The target is a sterol carrier protein domain-containing protein from Carnobacterium divergens.

Target sequence: MMARIVDIEPFLKNYDFKKGQTGTCYLKVKDESASWNEGVWKLQVSENKTKVSLLENPSKTELECVLSADIQTWTQIFMNYQPIHHLAFYERISGNTTELEQLADLLKTGTPVLAHYF

Starting minibinder sequence: GNAAPLMEFVDENGRTVYIFMVYDDDDDDDSPYRPAFFVMVGGKPVALDELSPETRRVAEEIIEELRRRFAQ

A model of the two together, with the target as the first chain:
Amino acid sequence: MMARIVDIEPFLKNYDFKKGQTGTCYLKVKDESASWNEGVWKLQVSENKTKVSLLENPSKTELECVLSADIQTWTQIFMNYQPIHHLAFYERISGNTTELEQLADLLKTGTPVLAHYF
Amino acid sequence: GNAAPLMEFVDENGRTVYIFMVYDDDDDDDSPYRPAFFVMVGGKPVALDELSPETRRVAEEIIEELRRRFAQ
């Protein structure tokens, strides 16, 4: 059974990013099944809150910072089903390396769930 | 209360299983909290022990990871 994120806005707003990390990321989401997920999402992570907004008219500078993936890939990233660098190696996520590393630094990484190995 | 569907999967019978998170709409950010999760199938809440063993196992695995990722 394959799982996927249904509504990325509340998902990202409530996601527990790594403590002590702040940053701004731009996530382009492609979702053929859920049009409300489609678009470029601005993610602003601060100490105690995360702001998430859909950019209707991203600037040229913002577009240069965009990381792009389909919803299945974003699910795998945020649910820790696959390492983000593994997905980037196989071109499942695209964008410049600086922006990829910034997102990677915001994510909590942990010991793989034991159930994943059985 | 506020609730939103976060995750979905398709069970062995082709039905979509939704996992909802319950939001606390109190803006008091001084209180530690732990979000609650529940399952919806066919527009109705379904207890985990009412799911087939295979569907329950998948739902429990997703909920466990959500707890790790949404712990605040």

All structures and binding effects described here are computed predictions, not measurements.

The first design applies F9A/D11E/Y23L/E54R to the starting binder, which serves as the parent. Binder F9 rests against target M1 and A3, E54 touches target M1, D11 grazes it, and Y23 hydrogen-bonds to target N14. The predicted verdict: strongly destabilizing for binding. No reliable placement on the target emerges, so contacts cannot show which replacement is responsible, and the parent stays.

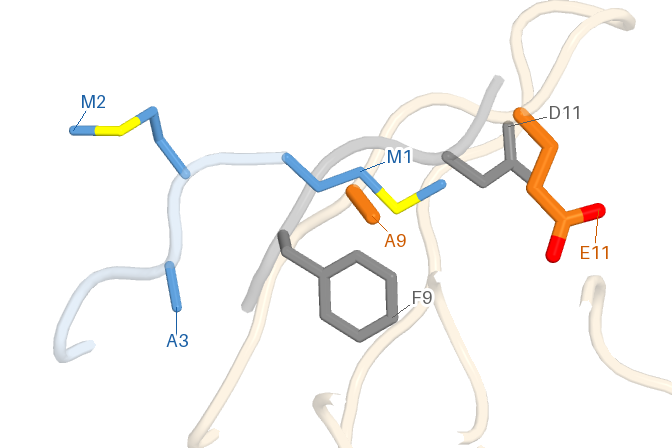
F9A and D11E overlaid on the parent's pose near target M1, M2 and A3, with old side chains gray, new ones orange and target residues blue. Here and below, any dashes link polar atoms that lie close in one sampled model; the text follows the consensus of the predictions, so the two can differ.

F9I/Y23T changes the same two binder rings, one lying against target M1 and A3, the other bonded to target N14. The predicted effect on binding is detrimental, and neither replacement is kept. Binder I9 holds target M1 but loses A3, as do binder M7 and I62, while T23 only brushes target N14. Thinner packing may outweigh a new backbone hydrogen bond from binder V10 to target M2.

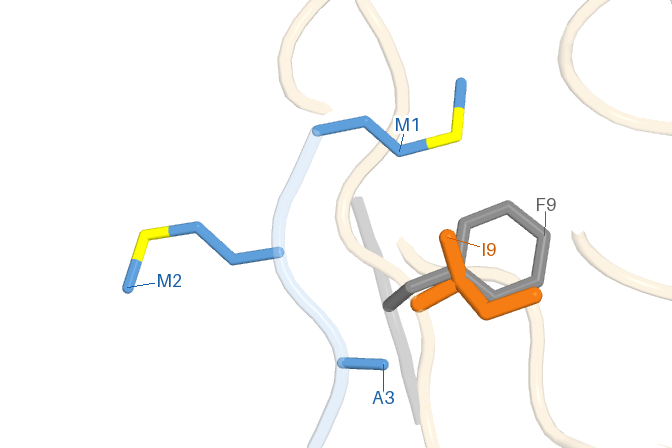
F9I beside target M1, M2 and A3.

Next comes E12L/R69A/F70K/A71H. Binder R69 contacts target Y15, D16, N80 and K108, and F70 nestles against target F11, N14 and Y15; the two loop residues make only glancing contact. According to the structural model, this set decreases binding. Binder L12 gains packing on target M1, but A69 scarcely reaches the target and K70 has no lasting contact. A charged lysine plausibly suits the aromatic patch poorly.

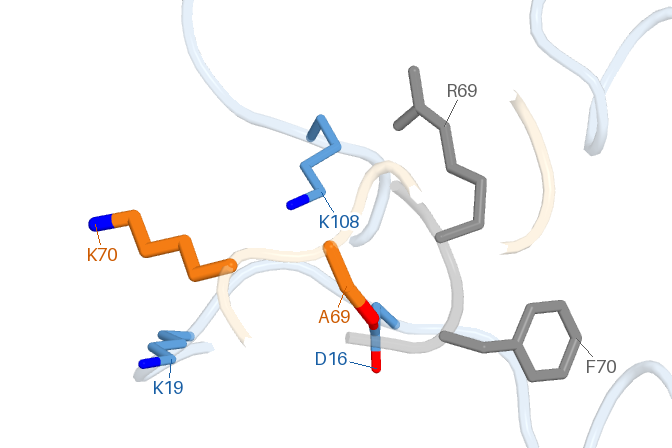
R69A and F70K near target D16, K19 and K108, with the parent overlaid on the new pose.

In A4L/E12D/F70R/Q72L, binder F70 again leaves its aromatic patch, while A4, E12 and Q72 had only skimmed target P10, M1 and D16, respectively. For this variant, predicted binding deteriorates sharply. Binder L4 now packs against target P10, and R70 hydrogen-bonds to target N14 but misses F11 and Y15. A polar bond seems a poor exchange for packing between rings.

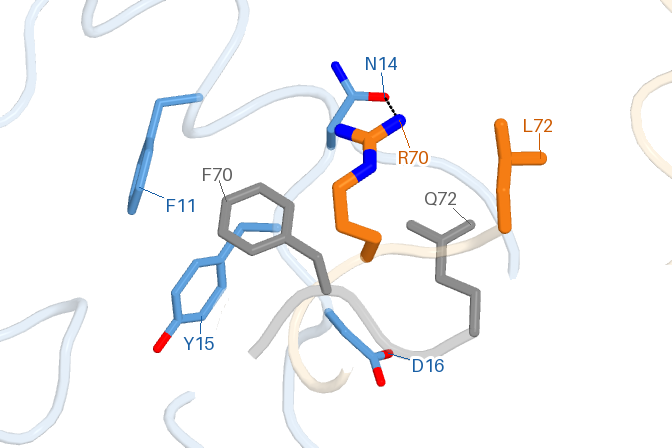
F70R and Q72L with target F11, N14, Y15 and D16.

Y23M/L66Y replaces the binder tyrosine bonded to target N14 and the helix leucine resting on target M79. Were the binder to take on this pair, the expected result would be a large loss of binding. The complex has no dependable pose. Tyrosine might be too bulky beside target M79, but there are no contacts to confirm it.

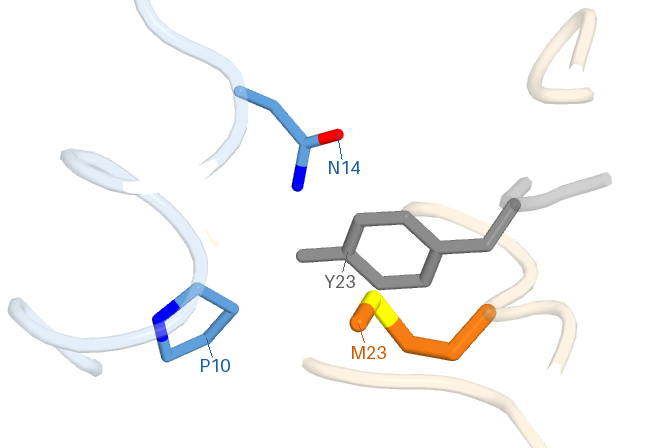
Y23M near target P10 and N14.

E65H/L66I/F70Y alters the binder helix, where E65 and L66 touch target M79 and F70 meets target F11, N14 and Y15. Engineered into the parent, these replacements loosen modelled binding. The pose shifts: binder H65 hydrogen-bonds to the backbone of target F78, I66 moves to target F11, and Y70 has no stable contact. Binder R69 also loses target Y15 and D16, suggesting that this end of the helix is less well seated.

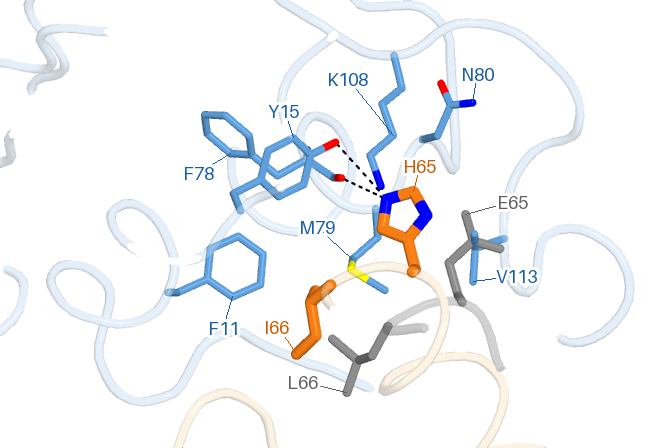
E65H and L66I among target F11, F78, M79 and V113.

Y33Q/L66I/R68D combines a change at the binder leucine on target M79 with two at the margins, where Y33 grazes target N14 and R68 grazes target K108 and V113. The computed verdict: destabilizing for binding. Binder I66 retains target M79, and D68 bonds through its backbone to target K108, but Q33 has no steady partner and I62 loses target A3. Isoleucine, branched close to the backbone, may fit this helix less well than leucine.

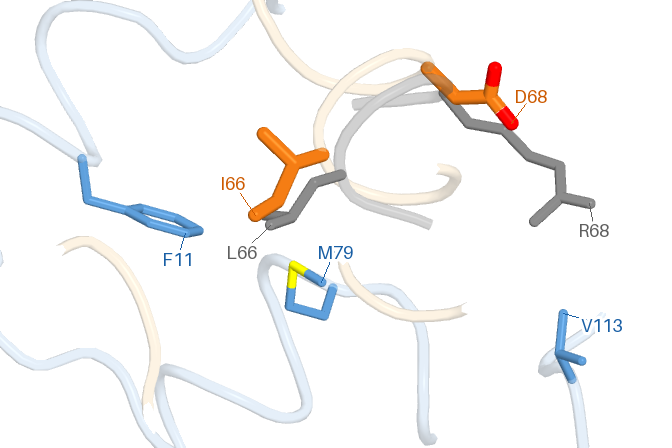
L66I and R68D with target F11, M79 and V113.

A4L/F70W enlarges binder A4, at the edge of target P10, and binder F70, against target F11, N14 and Y15. The modelled effect on binding is unfavorable, so the starting binder remains the parent. Binder L4 gains packing on target P10, but W70 misses target Y15, M21 loses target N14 and I62 loses target A3. The patch may be sized for phenylalanine, although no design changes it alone.

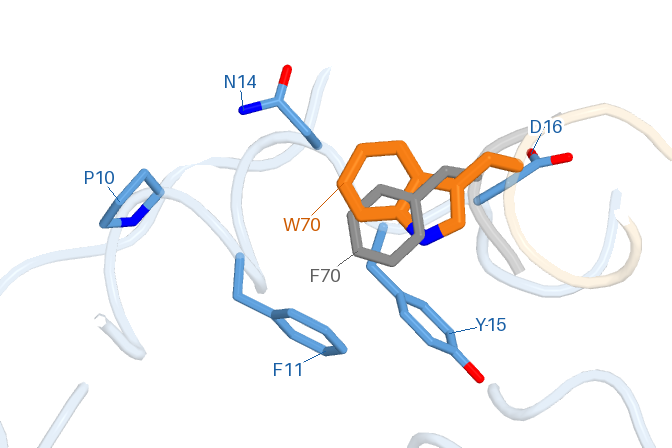
F70W beside target P10, F11, N14, Y15 and D16.

V58F/I63L/E65V also lies along the binder helix. V58 touches target M1, E65 touches target M79, and I63 has no regular target contact. According to the model, the combination increases binding, and it becomes the parent. Binder F58 spreads across target M1, M2 and A3, V65 keeps target M79, and L63 stays off the interface. Broader nonpolar coverage is a likely reason, though the three replacements share the credit.

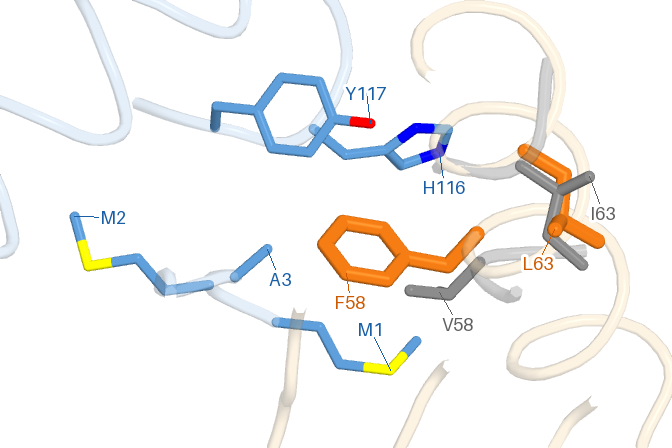
V58F and I63L with target M1, M2, A3, H116 and Y117.

D11Q/M21F/I62K/F70L is built on this new parent. Binder D11 skims target M1, M21 touches target N14, I62 sits on target A3, and F70 occupies the aromatic patch. Binding of this variant is predicted to deteriorate greatly. No trustworthy pose is available to explain why, though a charge introduced at a nonpolar contact and the loss of the ring at binder position 70 are both candidates.

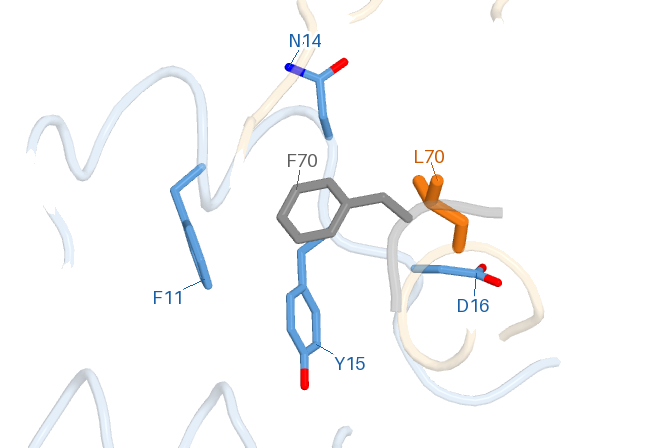
F70L overlaid on the parent's pose near target F11, N14, Y15 and D16.

E8V/E61Y changes binder E8, which makes a backbone hydrogen bond and a salt bridge with target R4, and binder E61, which brushes target Y117. Adopting the pair would bring a predicted loss of binding. Binder V8 preserves the backbone bond and the packing against target R4 and V6, but cannot pair charges. The new contacts of binder Y61 with target V113 and Y117 apparently fail to compensate.

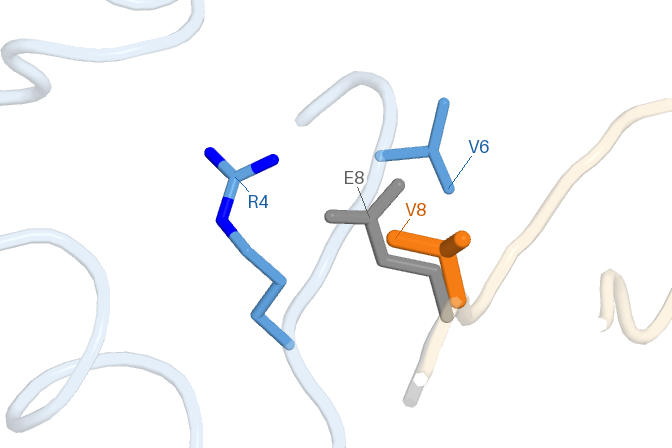
E8V beside target R4 and V6.

In F9L/F58Q/E61F, binder F9 and F58 start out covering target M1 and A3, with F58 also on target M2, while E61 lies near target Y117. Introduced into the parent, the set greatly loosens predicted binding. Binder L9 keeps only target A3, Q58 keeps only target M1, and E54 loses target M1. Binder F61 reaches target Y81, V113, Y117 and F118, but that surface seems less valuable than coverage of the target's N-terminus.

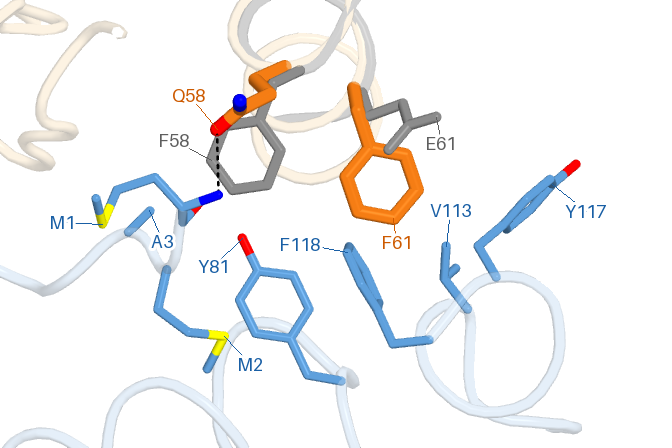
F58Q and E61F with target M1, M2, A3, Y81, V113, Y117 and F118.

Y23W/Y33W/T55D/R69K follows. Binder Y23 touches target N14, Y33 has no steady contact, T55 grazes target M1, and R69 engages target Y15, D16 and N80. The predicted verdict: about neutral for binding, leaving the parent in place. Binder W23 moves to target P10, and K69 gives up target N80 but keeps Y15 and the backbone bond to D16. Similar side-chain chemistry at these two positions may explain the tolerance.

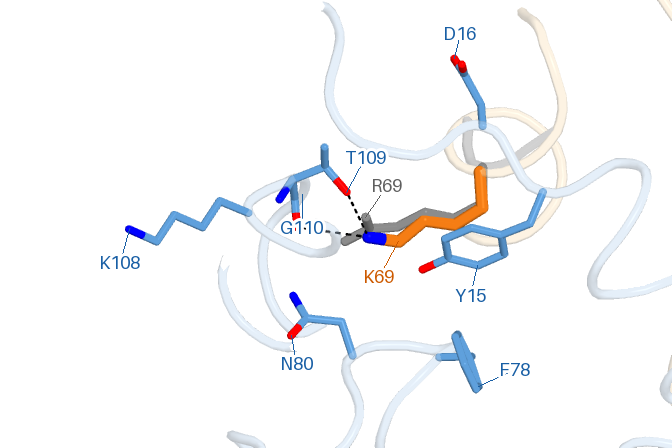
R69K among target Y15, D16, F78, N80 and K108.

L6A/Y33F/F58S/R69G trims three contacting binder residues: L6 on target F11, F58 on target M1 through A3, and R69 on target Y15 and N80. The computed effect on binding is roughly neutral, and the parent stays. Of that packing, only binder S58 on target M1 remains, yet A6 and G69 keep their backbone bonds to target V6 and D16. New contacts, including a backbone bond from binder P5 to target D7, may offset the losses.

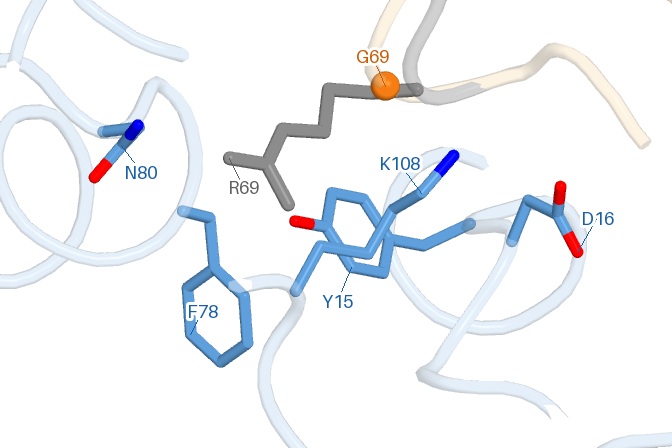
R69G with target Y15, D16, F78, N80 and K108.

M21S/E54M/A71Q replaces binder residues that touch target N14, touch target M1 and skim target D16, respectively. In the structural model, binding is essentially unaffected, and the design is not carried forward. The pose shifts, and binder L6 and F37 take up target N14 as S21 recedes. Such gains may balance the loss of contacts that include binder L66 on target M79 and the salt bridge from binder E8 to target R4.

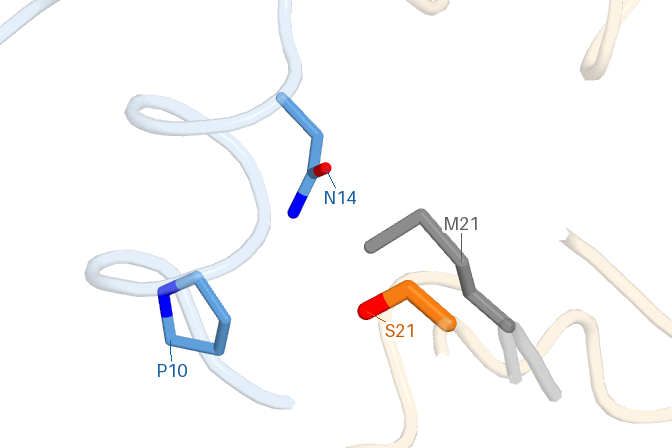
M21S near target P10 and N14.

P5R/T55A changes binder P5, which rests on target V6 from the first strand, and T55, which just reaches target M1 from the helix. For this variant, predicted binding improves, making it the new parent. Binder R5 keeps target V6 and adds packing and a salt bridge with target D7, while A55 remains marginal. The charge pair is the likeliest explanation, although P5R is not tested alone.

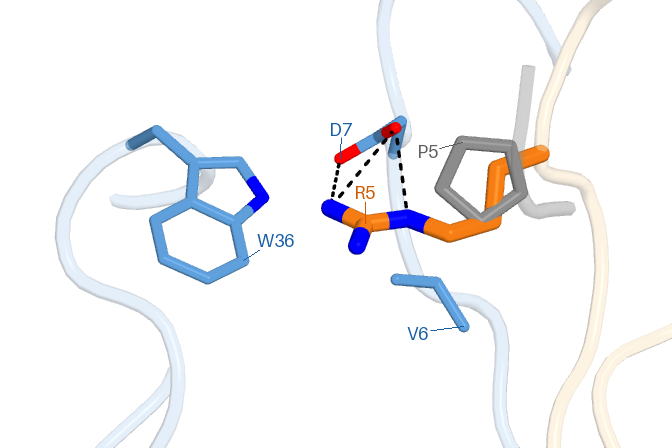
P5R beside target V6, D7 and W36.

L6F/Y23N/I62L involves binder L6, bonded to the backbone of target V6 and packed against F11; Y23, now barely reaching target N14; and I62, on target A3. Were the parent to accept these replacements, a large loss of binding would be expected. All three keep their contacts, but binder R5 loses its packing and salt bridge with target D7. The bulkier F6 may disturb its neighbor, though the contacts only partly explain so large a drop.

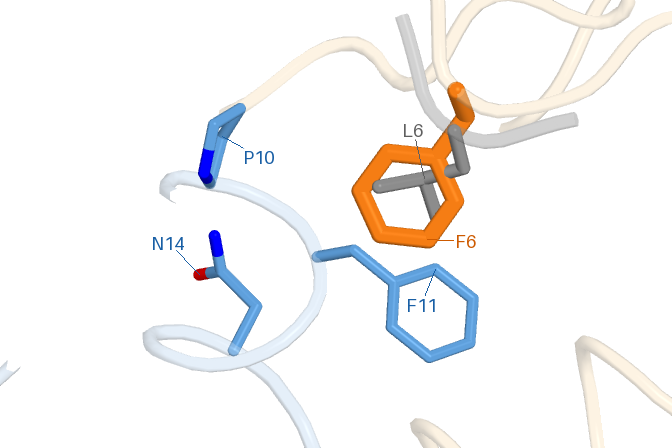
L6F with target P10, F11 and N14.

N13Q/D24E/E64A/R69N changes three binder residues without steady target contacts, plus R69, which engages target Y15, D16, N80 and K108. Built into the parent, the set tightens predicted binding and is kept. Binder N69 releases target K108, retains Y15 and the D16 backbone bond, and hydrogen-bonds to target N80 and the backbone of F78. Binder F9 also regains target A3. A short amide that both donates and accepts hydrogen bonds plausibly suits the site around target N80, though the other replacements may contribute.

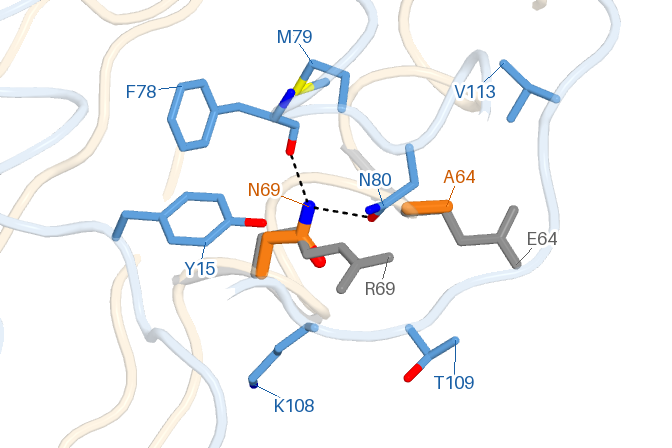
R69N and E64A with target Y15, F78, M79, N80 and K108.

This design is the best overall. It carries P5R/N13Q/D24E/T55A/V58F/I63L/E64A/E65V/R69N, has a confidently modelled interface, and is predicted to bind far better than the starting binder.

Final sequence: GNAARLMEFVDEQGRTVYIFMVYEDDDDDDSPYRPAFFVMVGGKPVALDELSPEARRFAEEILAVLRRNFAQ

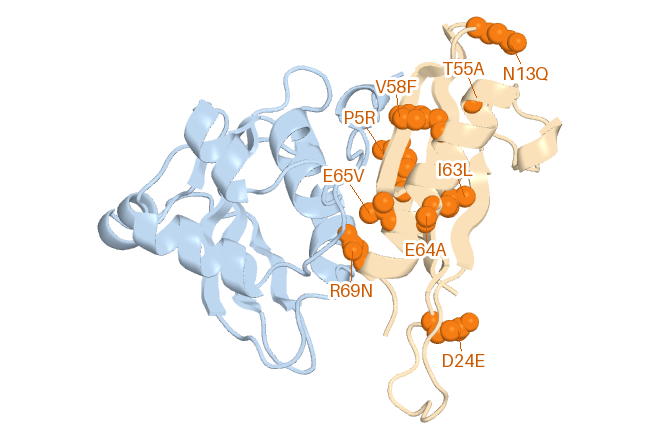
The final complex, with the target pale blue, the binder pale orange and side chains that differ from the start shown as orange spheres.

Against this target, the predictions favor a binder strand whose positions 6 and 8 pair with the backbone of target V6 and R4. Complementary charges flank the pairing, binder R5 with target D7 and binder E8 with target R4, while binder M7 lies against a largely nonpolar surface that includes target A3, I5, F11 and M79.

They also favor hydrophobic coverage: binder F9, F58 and I62 over the target's N-terminus, V65 and L66 on target M79, and F70 against target F11, N14 and Y15. Binder position 69 tolerates several side chains when its backbone bond to target D16 survives, with asparagine in the best design. Position 58 also has some latitude, since serine appears in a neutral design.

The predictions disfavor every design that replaces binder F9, I62, L66 or F70, puts a nonaromatic residue at position 23, or adds a ring at position 6 or 61. Because these replacements always come with others, each is a caution and not a proven cause. Overall, the predictions favor adding contacts while keeping the strand pairing and the existing hydrophobic packing intact.